# Nanobody substitutions against acylphosphatase-2-like

The target is acylphosphatase-2-like, from Bilateria.

Target sequence: MATGGKAESKTSVDFEVFGKVQGVFFRKNTQKTALSHGIVGWVKNTSQGTVQGQCQGTESKMKIMKEWLSKVGSKKSRIDNCDFKNERNIQSFEYRSFKITH

Starting nanobody, numbered sequentially along the chain: QVQLVESGGGLVQPGGSLRLSCAASGFTFSDVGMNWVRQPPGKGLEWVSAIYSLGDFIYYADSVEGRFTIIRDNDKKMVYLQMTSLKTEDTAVYYCARVKEPQYSGDTSPIKPEGQGTQVTVSS

The predicted pose of the binder on its target:
Amino acid sequence: MATGGKAESKTSVDFEVFGKVQGVFFRKNTQKTALSHGIVGWVKNTSQGTVQGQCQGTESKMKIMKEWLSKVGSKKSRIDNCDFKNERNIQSFEYRSFKITH
Amino acid sequence: QVQLVESGGGLVQPGGSLRLSCAASGFTFSDVGMNWVRQPPGKGLEWVSAIYSLGDFIYYADSVEGRFTIIRDNDKKMVYLQMTSLKTEDTAVYYCARVKEPQYSGDTSPIKPEGQGTQVTVSS
Repeated sequence: MATGGKAESKTSVDFEVFGKVQGVFFRKNTQKTALSHGIVGWVKNTSQGTVQGQCQGTESKMKIMKEWLSKVGSKKSRIDNCDFKNERNIQSFEYRSFKITH
Repeated sequence: QVQLVESGGGLVQPGGSLRLSCAASGFTFSDVGMNWVRQPPGKGLEWVSAIYSLGDFIYYADSVEGRFTIIRDNDKKMVYLQMTSLKTEDTAVYYCARVKEPQYSGDTSPIKPEGQGTQVTVSS
């Protein structure tokens, strides 16, 4: 191997967060946290009272983002559960920023 | 067997400084967030600070923000509490404890001390 290692993998994951997560600035803080860690993707409220979205980033940054989504959350939120689905390696990011969608 | 061993307490004057240490063993330290909590004389447990497993999310109780700093070293399996500008109100037994449930600034979820704690006494 020319470098003895490789560039850090890029990953993508879908998420859905359950609990008291709407009306507590969860999406806004998801966006802020994502942007501060170089995570791209999107987040929205659902009609079922959850928050869902997709995050893409380097493996190390994605670990940080997943901890925030599943354990930390916004100040007034209560996270009961966080589902992660469709976790996969990607070659390039599919978004240019992190957006709140509707 | 999970062990958390607190140390570094002592007697200091108001305005003084102390650094508390917590040595952890018996679990995968790098996967677990850590709290400092304290028990003032004759009172229940009071949450002080939290640091999540990767060190990126750090929170403080309003009463200590700006004066205390929580630090973790995952390689050494240590968490520290650097305390400055100490007040008599900071007198307590200090414990470290694992974050087992989602927790955010100022909330006292059911945190159970797992060690013997270390006494901090701030007195003129």

Every structure and binding outcome here is a prediction drawn from a modelled interface, not a measurement.

## Round 1: S105R

S105R, in the binder's CDR3, is computed to be strongly favorable and becomes the incumbent. Ser105 has no consistent partner, whereas arginine hydrogen-bonds to the backbone of target Gly73 and lies against Ser74 and Lys75. Its length probably brings a donor within reach of this loop. Elsewhere, binder Pro102 meets target Arg78, and binder Asp56 loses its hydrogen bond to target His37.

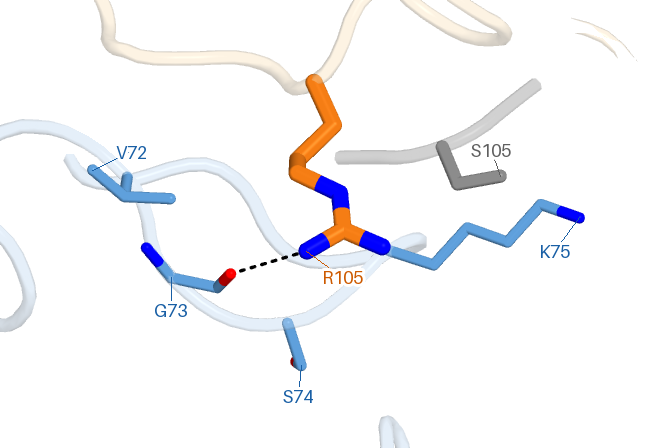
S105R near target Gly73, Ser74 and Lys75, with the old binder laid onto the new pose (old side chain gray, new orange, target blue). In every panel, a dashed line is a polar contact in that particular model; only those that persist from model to model count as bonds in the text.

## Round 2: Q103Y and R105G

Together, Q103Y and R105G are computed to be strongly unfavorable. In the incumbent, Gln103 rests against target Lys71 and Ile79 and pairs with the Ile79 backbone, while Arg105 holds the target loop. The variant has no reliable binding pose, and the two CDR3 substitutions cannot be judged separately.

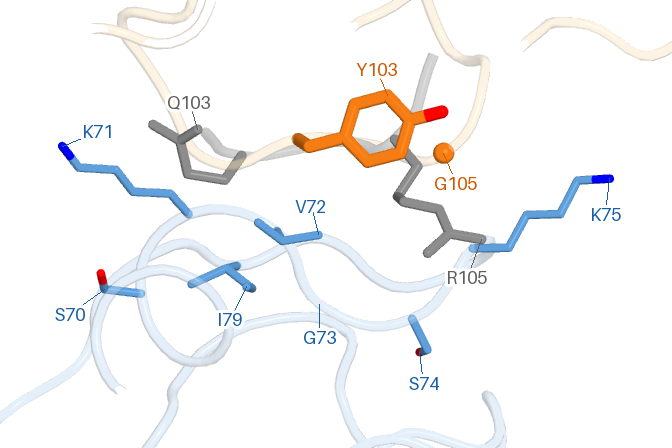
Q103Y and R105G, with target Ser70 through Lys75 and Ile79.

## Round 3: Y52H

In CDR2, Y52H is predicted to be highly unfavorable. Binder Tyr52 leans on Val72 in a target helix, and with histidine the complex cannot be placed with confidence. A smaller, more polar ring may cover that valine poorly.

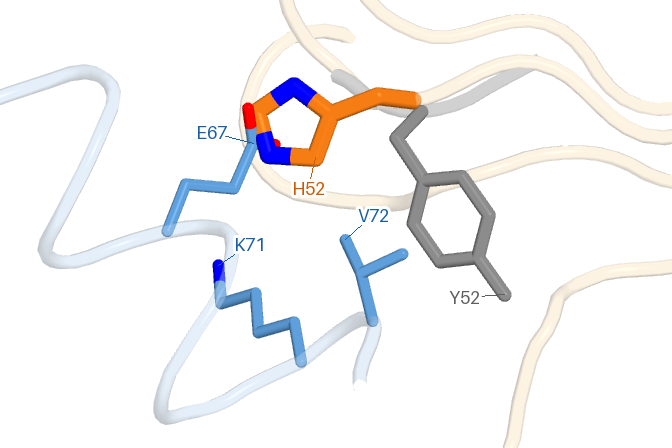
Y52H laid onto the incumbent's pose, beside target Glu67, Lys71 and Val72.

## Round 4: R105P

The computed effect of R105P is strongly unfavorable. The arginine's contacts with target Gly73, Ser74 and Lys75 give way to an uncertain pose. Proline cannot donate a hydrogen bond and restricts the backbone, either of which could unsettle CDR3.

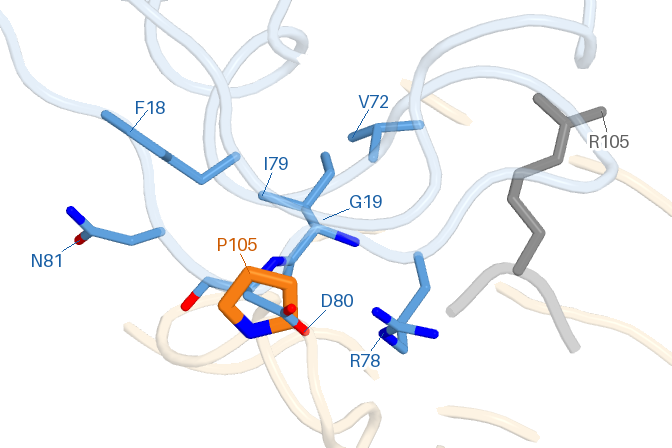
R105P laid onto the incumbent's pose, with target residues including Val72, Arg78 and Ile79.

## Round 5: S53R and Q103D

Combining S53R with Q103D is computed to be very unfavorable. Binder Ser53 hydrogen-bonds to target Glu67 through backbone and side chain, and binder Gln103 pairs with the target strand at Ile79. With both CDR2 and CDR3 altered, no dependable pose emerges, and either substitution could be responsible.

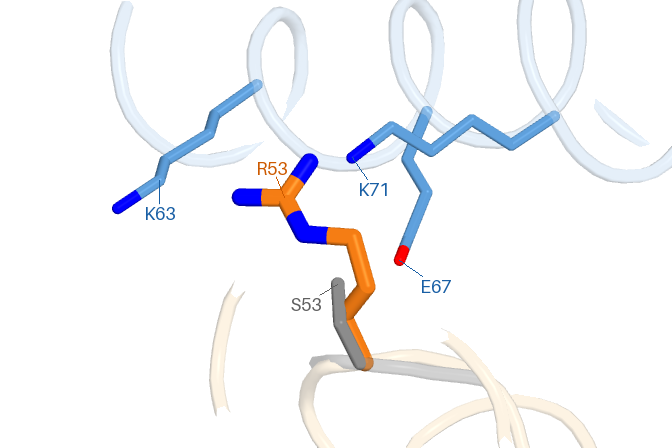
S53R laid onto the incumbent's pose, near target Lys63, Glu67 and Lys71.

## Round 6: R105Y

R105Y is computed to be unfavorable. Tyrosine still lies against target Lys75 but gives up Ser74 and the hydrogen bond to Gly73, suggesting that bulk alone does not replace arginine. Binder Asp56 regains its bond to target His37, while binder Leu54 and Pro102 lose touch with target Glu67 and Arg78, respectively.

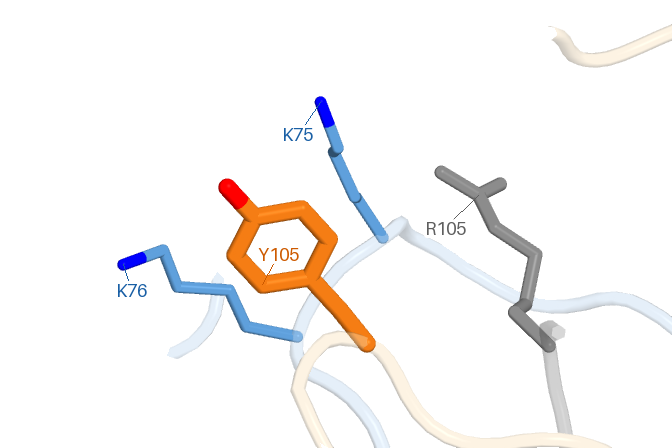
R105Y beside target Lys75 and Lys76, with the old binder laid onto the new pose.

## Round 7: Q103I

On its own, Q103I is predicted to be strongly unfavorable. Glutamine contacts target Lys71 and Ile79, but the isoleucine variant finds no convincing pose. Since the hydrogen bond to Ile79 runs between backbones, the harm may be indirect, through a changed CDR3 shape.

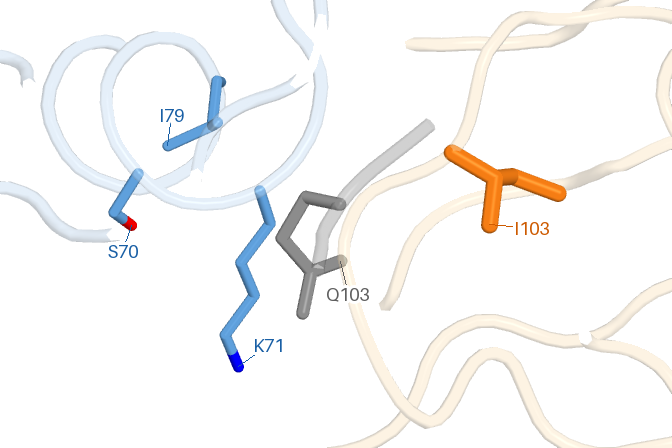
Q103I with target Ser70, Lys71 and Ile79.

## Round 8: Y52R

Y52R is computed to be unfavorable by a wide margin. The tyrosine that covers target Val72 is gone, and the binder's placement becomes uncertain. Taken with the histidine result, this suggests that the valine prefers a broad, largely nonpolar partner.

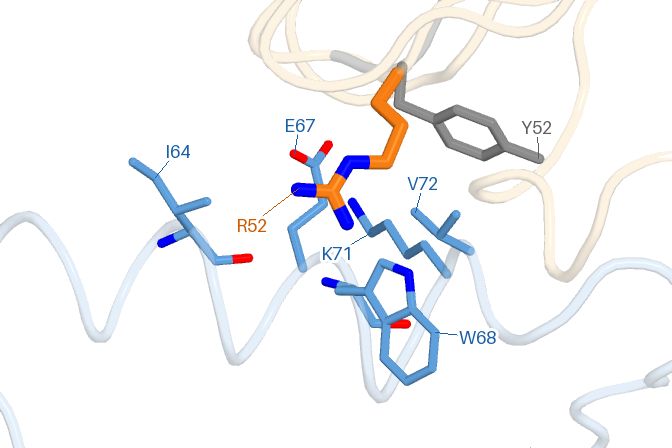
Y52R laid onto the incumbent's pose, with target residues including Glu67, Trp68 and Val72.

## Round 9: S53R

S53R alone gives a strongly unfavorable prediction, so the incumbent still carries only S105R. Arginine could in principle pair with target Glu67, yet no reliable pose results. Serine's close hydrogen bonding to that glutamate probably leaves little room for a long side chain.

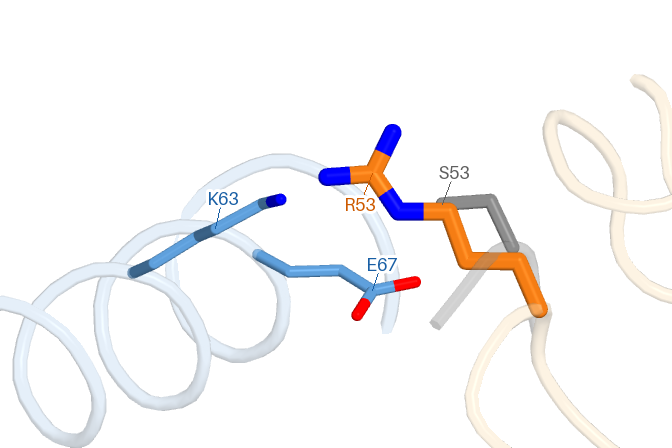
S53R with target Lys63 and Glu67.

## Round 10: P102G and Y104V

P102G with Y104V is computed to be strongly favorable, and both enter the incumbent. Where Pro102 rests on target Arg78, Gly102 forms a backbone hydrogen bond with target Ile79. Val104 keeps the tyrosine's contact with target Arg78 and adds Lys76. Glycine's flexibility and free amide may help CDR3 align with the target strand, though neither substitution is tested alone.

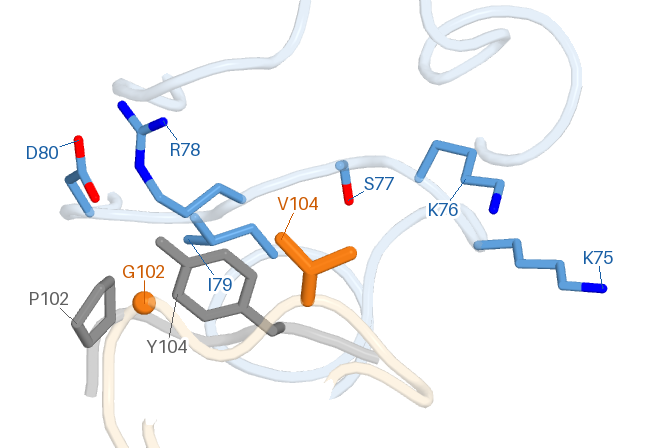
P102G and Y104V along target Lys75 through Asp80.

## Round 11: F57I and R105W

The pair F57I and R105W is computed to be highly unfavorable. In the incumbent's CDR2, Phe57 nestles among the target's helical residues Thr33, His37, Ile64, Trp68 and Val72, while binder Arg105 bonds to target Gly73. The variant cannot be positioned reliably. Isoleucine may underfill the helical patch, but the tryptophan could equally be at fault.

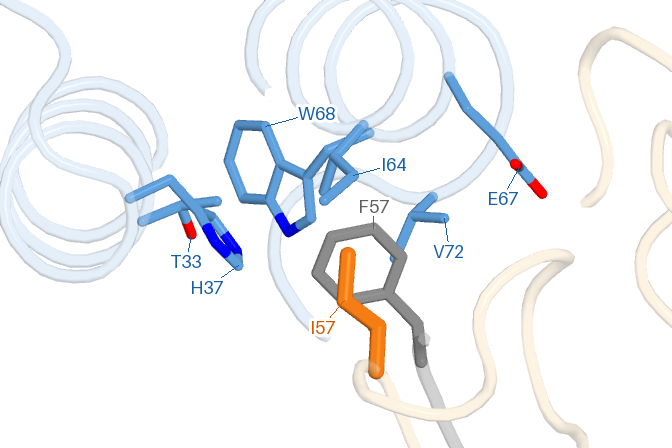
F57I among target residues including Thr33, His37, Ile64 and Trp68.

## Round 12: R105Y

With Gly102 and Val104 now present, R105Y is computed to be strongly unfavorable. Tyrosine lies against target Ser74 and Lys75 and hydrogen-bonds to the Lys75 backbone, but lacks arginine's bond to Gly73. That bond, or arginine's flexible reach, seems to matter more than the added packing.

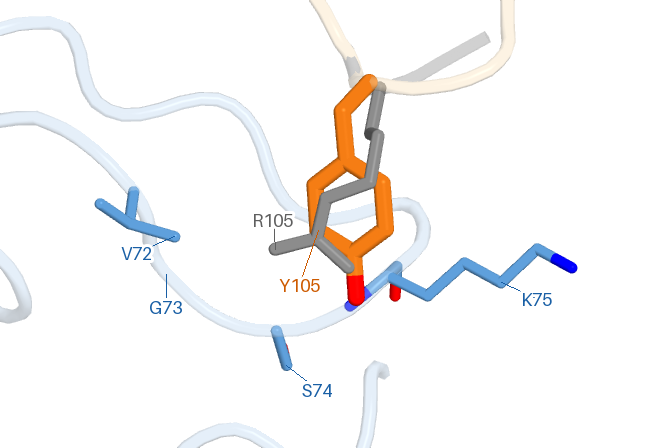
R105Y beside target Val72 through Lys75.

## Round 13: D56V

D56V, in CDR2, is computed to be favorable and is carried forward. Both side chains touch target Ile64, and valine is plausibly a better neighbor for it than a carboxylate. In CDR3, Glu101 gains packing and a salt bridge with target Lys71, and Gly102 bonds to that lysine's backbone. Meanwhile, binder Ser53 loses its backbone bond to target Glu67, and binder Phe57 leaves target His37. The benefit may therefore partly reflect a resettled interface.

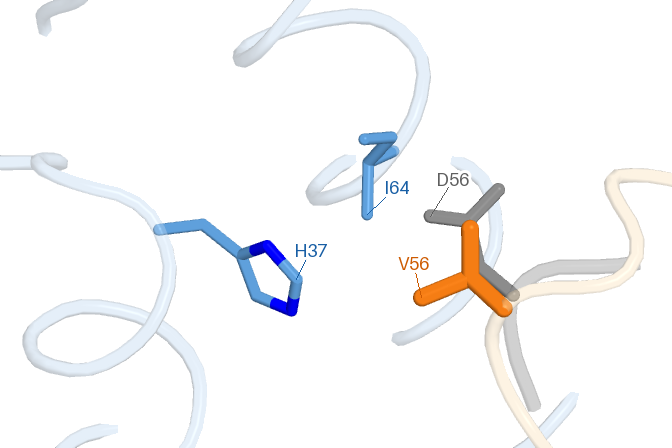
D56V with target His37 and Ile64.

## Round 14: D31W

In CDR1, D31W is computed to be roughly neutral, and the incumbent stands. Aspartate and tryptophan alike only graze target Lys71, so the larger ring apparently finds little to cover. Binder Ser53 recovers its backbone bond to target Glu67, while binder Glu101 and Gly102 let go of Lys71.

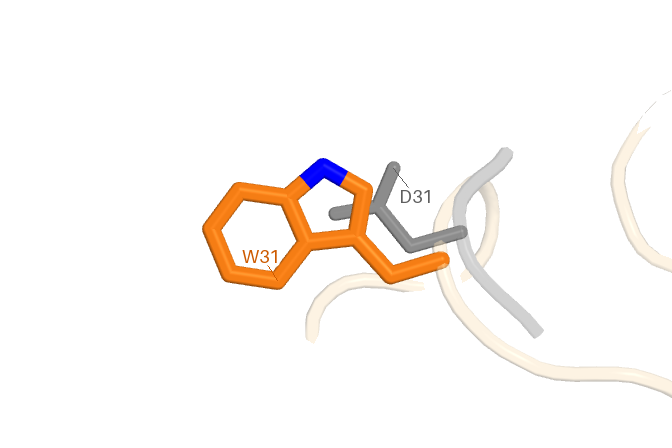
D31W, with no target residue close enough to draw.

## Round 15: F57Y and R105G

For F57Y with R105G, the computed outcome is strongly unfavorable. Tyr57 retains phenylalanine's packing and adds hydrogen bonds to target His37 and the Ile64 backbone. Gly105, however, loses arginine's bonds to target Gly73 and Lys75, merely brushing Lys75 and Ser77. Binder Glu101 and Gly102 release target Lys71 as binder Ser53 regains its backbone bond to target Glu67. The contacts point toward the missing arginine, but the pair does not isolate it.

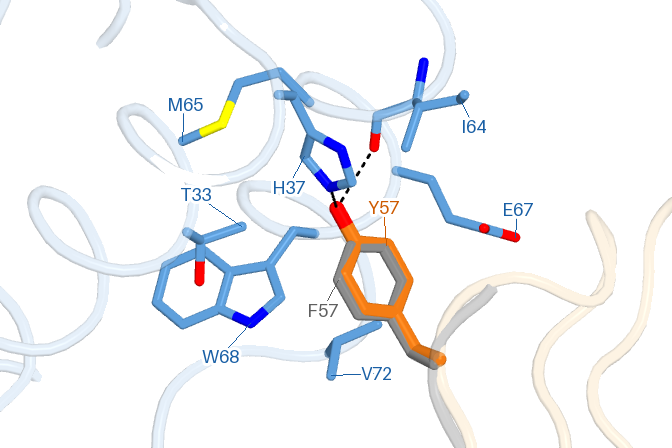
F57Y with target residues including His37, Ile64, Trp68 and Val72.

## Round 16: F57A and G102N

F57A plus G102N is computed to be very unfavorable. Alanine removes the ring that covers the target's helical patch, and asparagine replaces the glycine bonded to the backbones of target Lys71 and Ile79. Either could cost the fit, and there is no trustworthy pose to distinguish them.

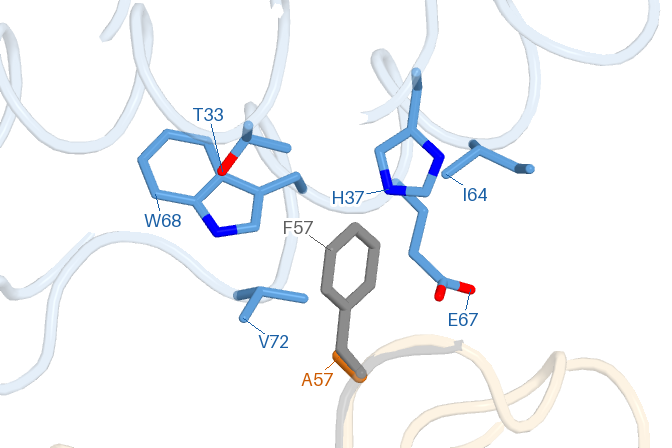
F57A laid onto the incumbent's pose, near target Thr33, Ile64, Trp68 and Val72.

## The design with D56V, P102G, Y104V and S105R

The best design overall is the incumbent from round 13. Its interface is modelled with confidence, and it is computed to be far more favorable than the start.

Final sequence: QVQLVESGGGLVQPGGSLRLSCAASGFTFSDVGMNWVRQPPGKGLEWVSAIYSLGVFIYYADSVEGRFTIIRDNDKKMVYLQMTSLKTEDTAVYYCARVKEGQVRGDTSPIKPEGQGTQVTVSS

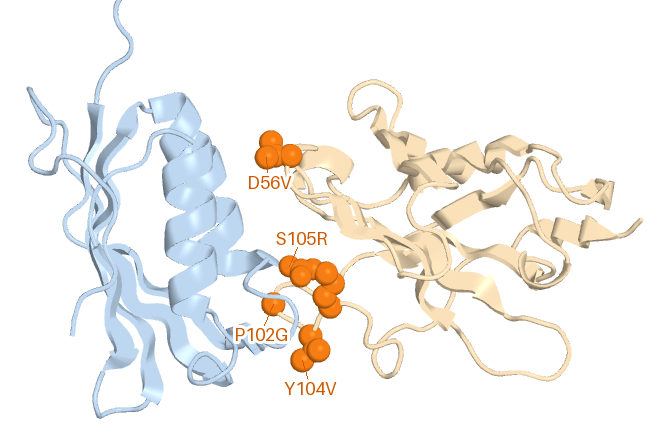
The whole final complex, target pale blue and binder pale orange, with side chains that differ from the start as orange spheres.

## What the predictions favor

Against the target's helices, the predictions favor a mostly nonpolar binder surface: Leu54 and Val56 on target Ile64, Tyr52 and Tyr59 on target Val72, and Phe57 spanning both and reaching target Thr33 and Trp68. The case for an aromatic at 57 rests on contacts, since it never changes alone. Small, polar Ser53 supplies the hydrogen bond to target Glu67.

Along the target's loop and strand, they favor backbone recognition. Binder Arg105, a long, flexible donor to target Gly73, has the clearest support. Gly102 and Val104 are favored as a pair, with glycine bonding to target Lys71 and Ile79 and valine touching target Lys76. Acidic Glu101 on the binder adds a salt bridge to Lys71.

The predictions argue against replacing binder Arg105, putting histidine or arginine at 52, or crowding 53 with arginine. Gln103 is also best left alone, though it is varied only beside Pro102, and extra bulk at binder position 31 brings no expected gain.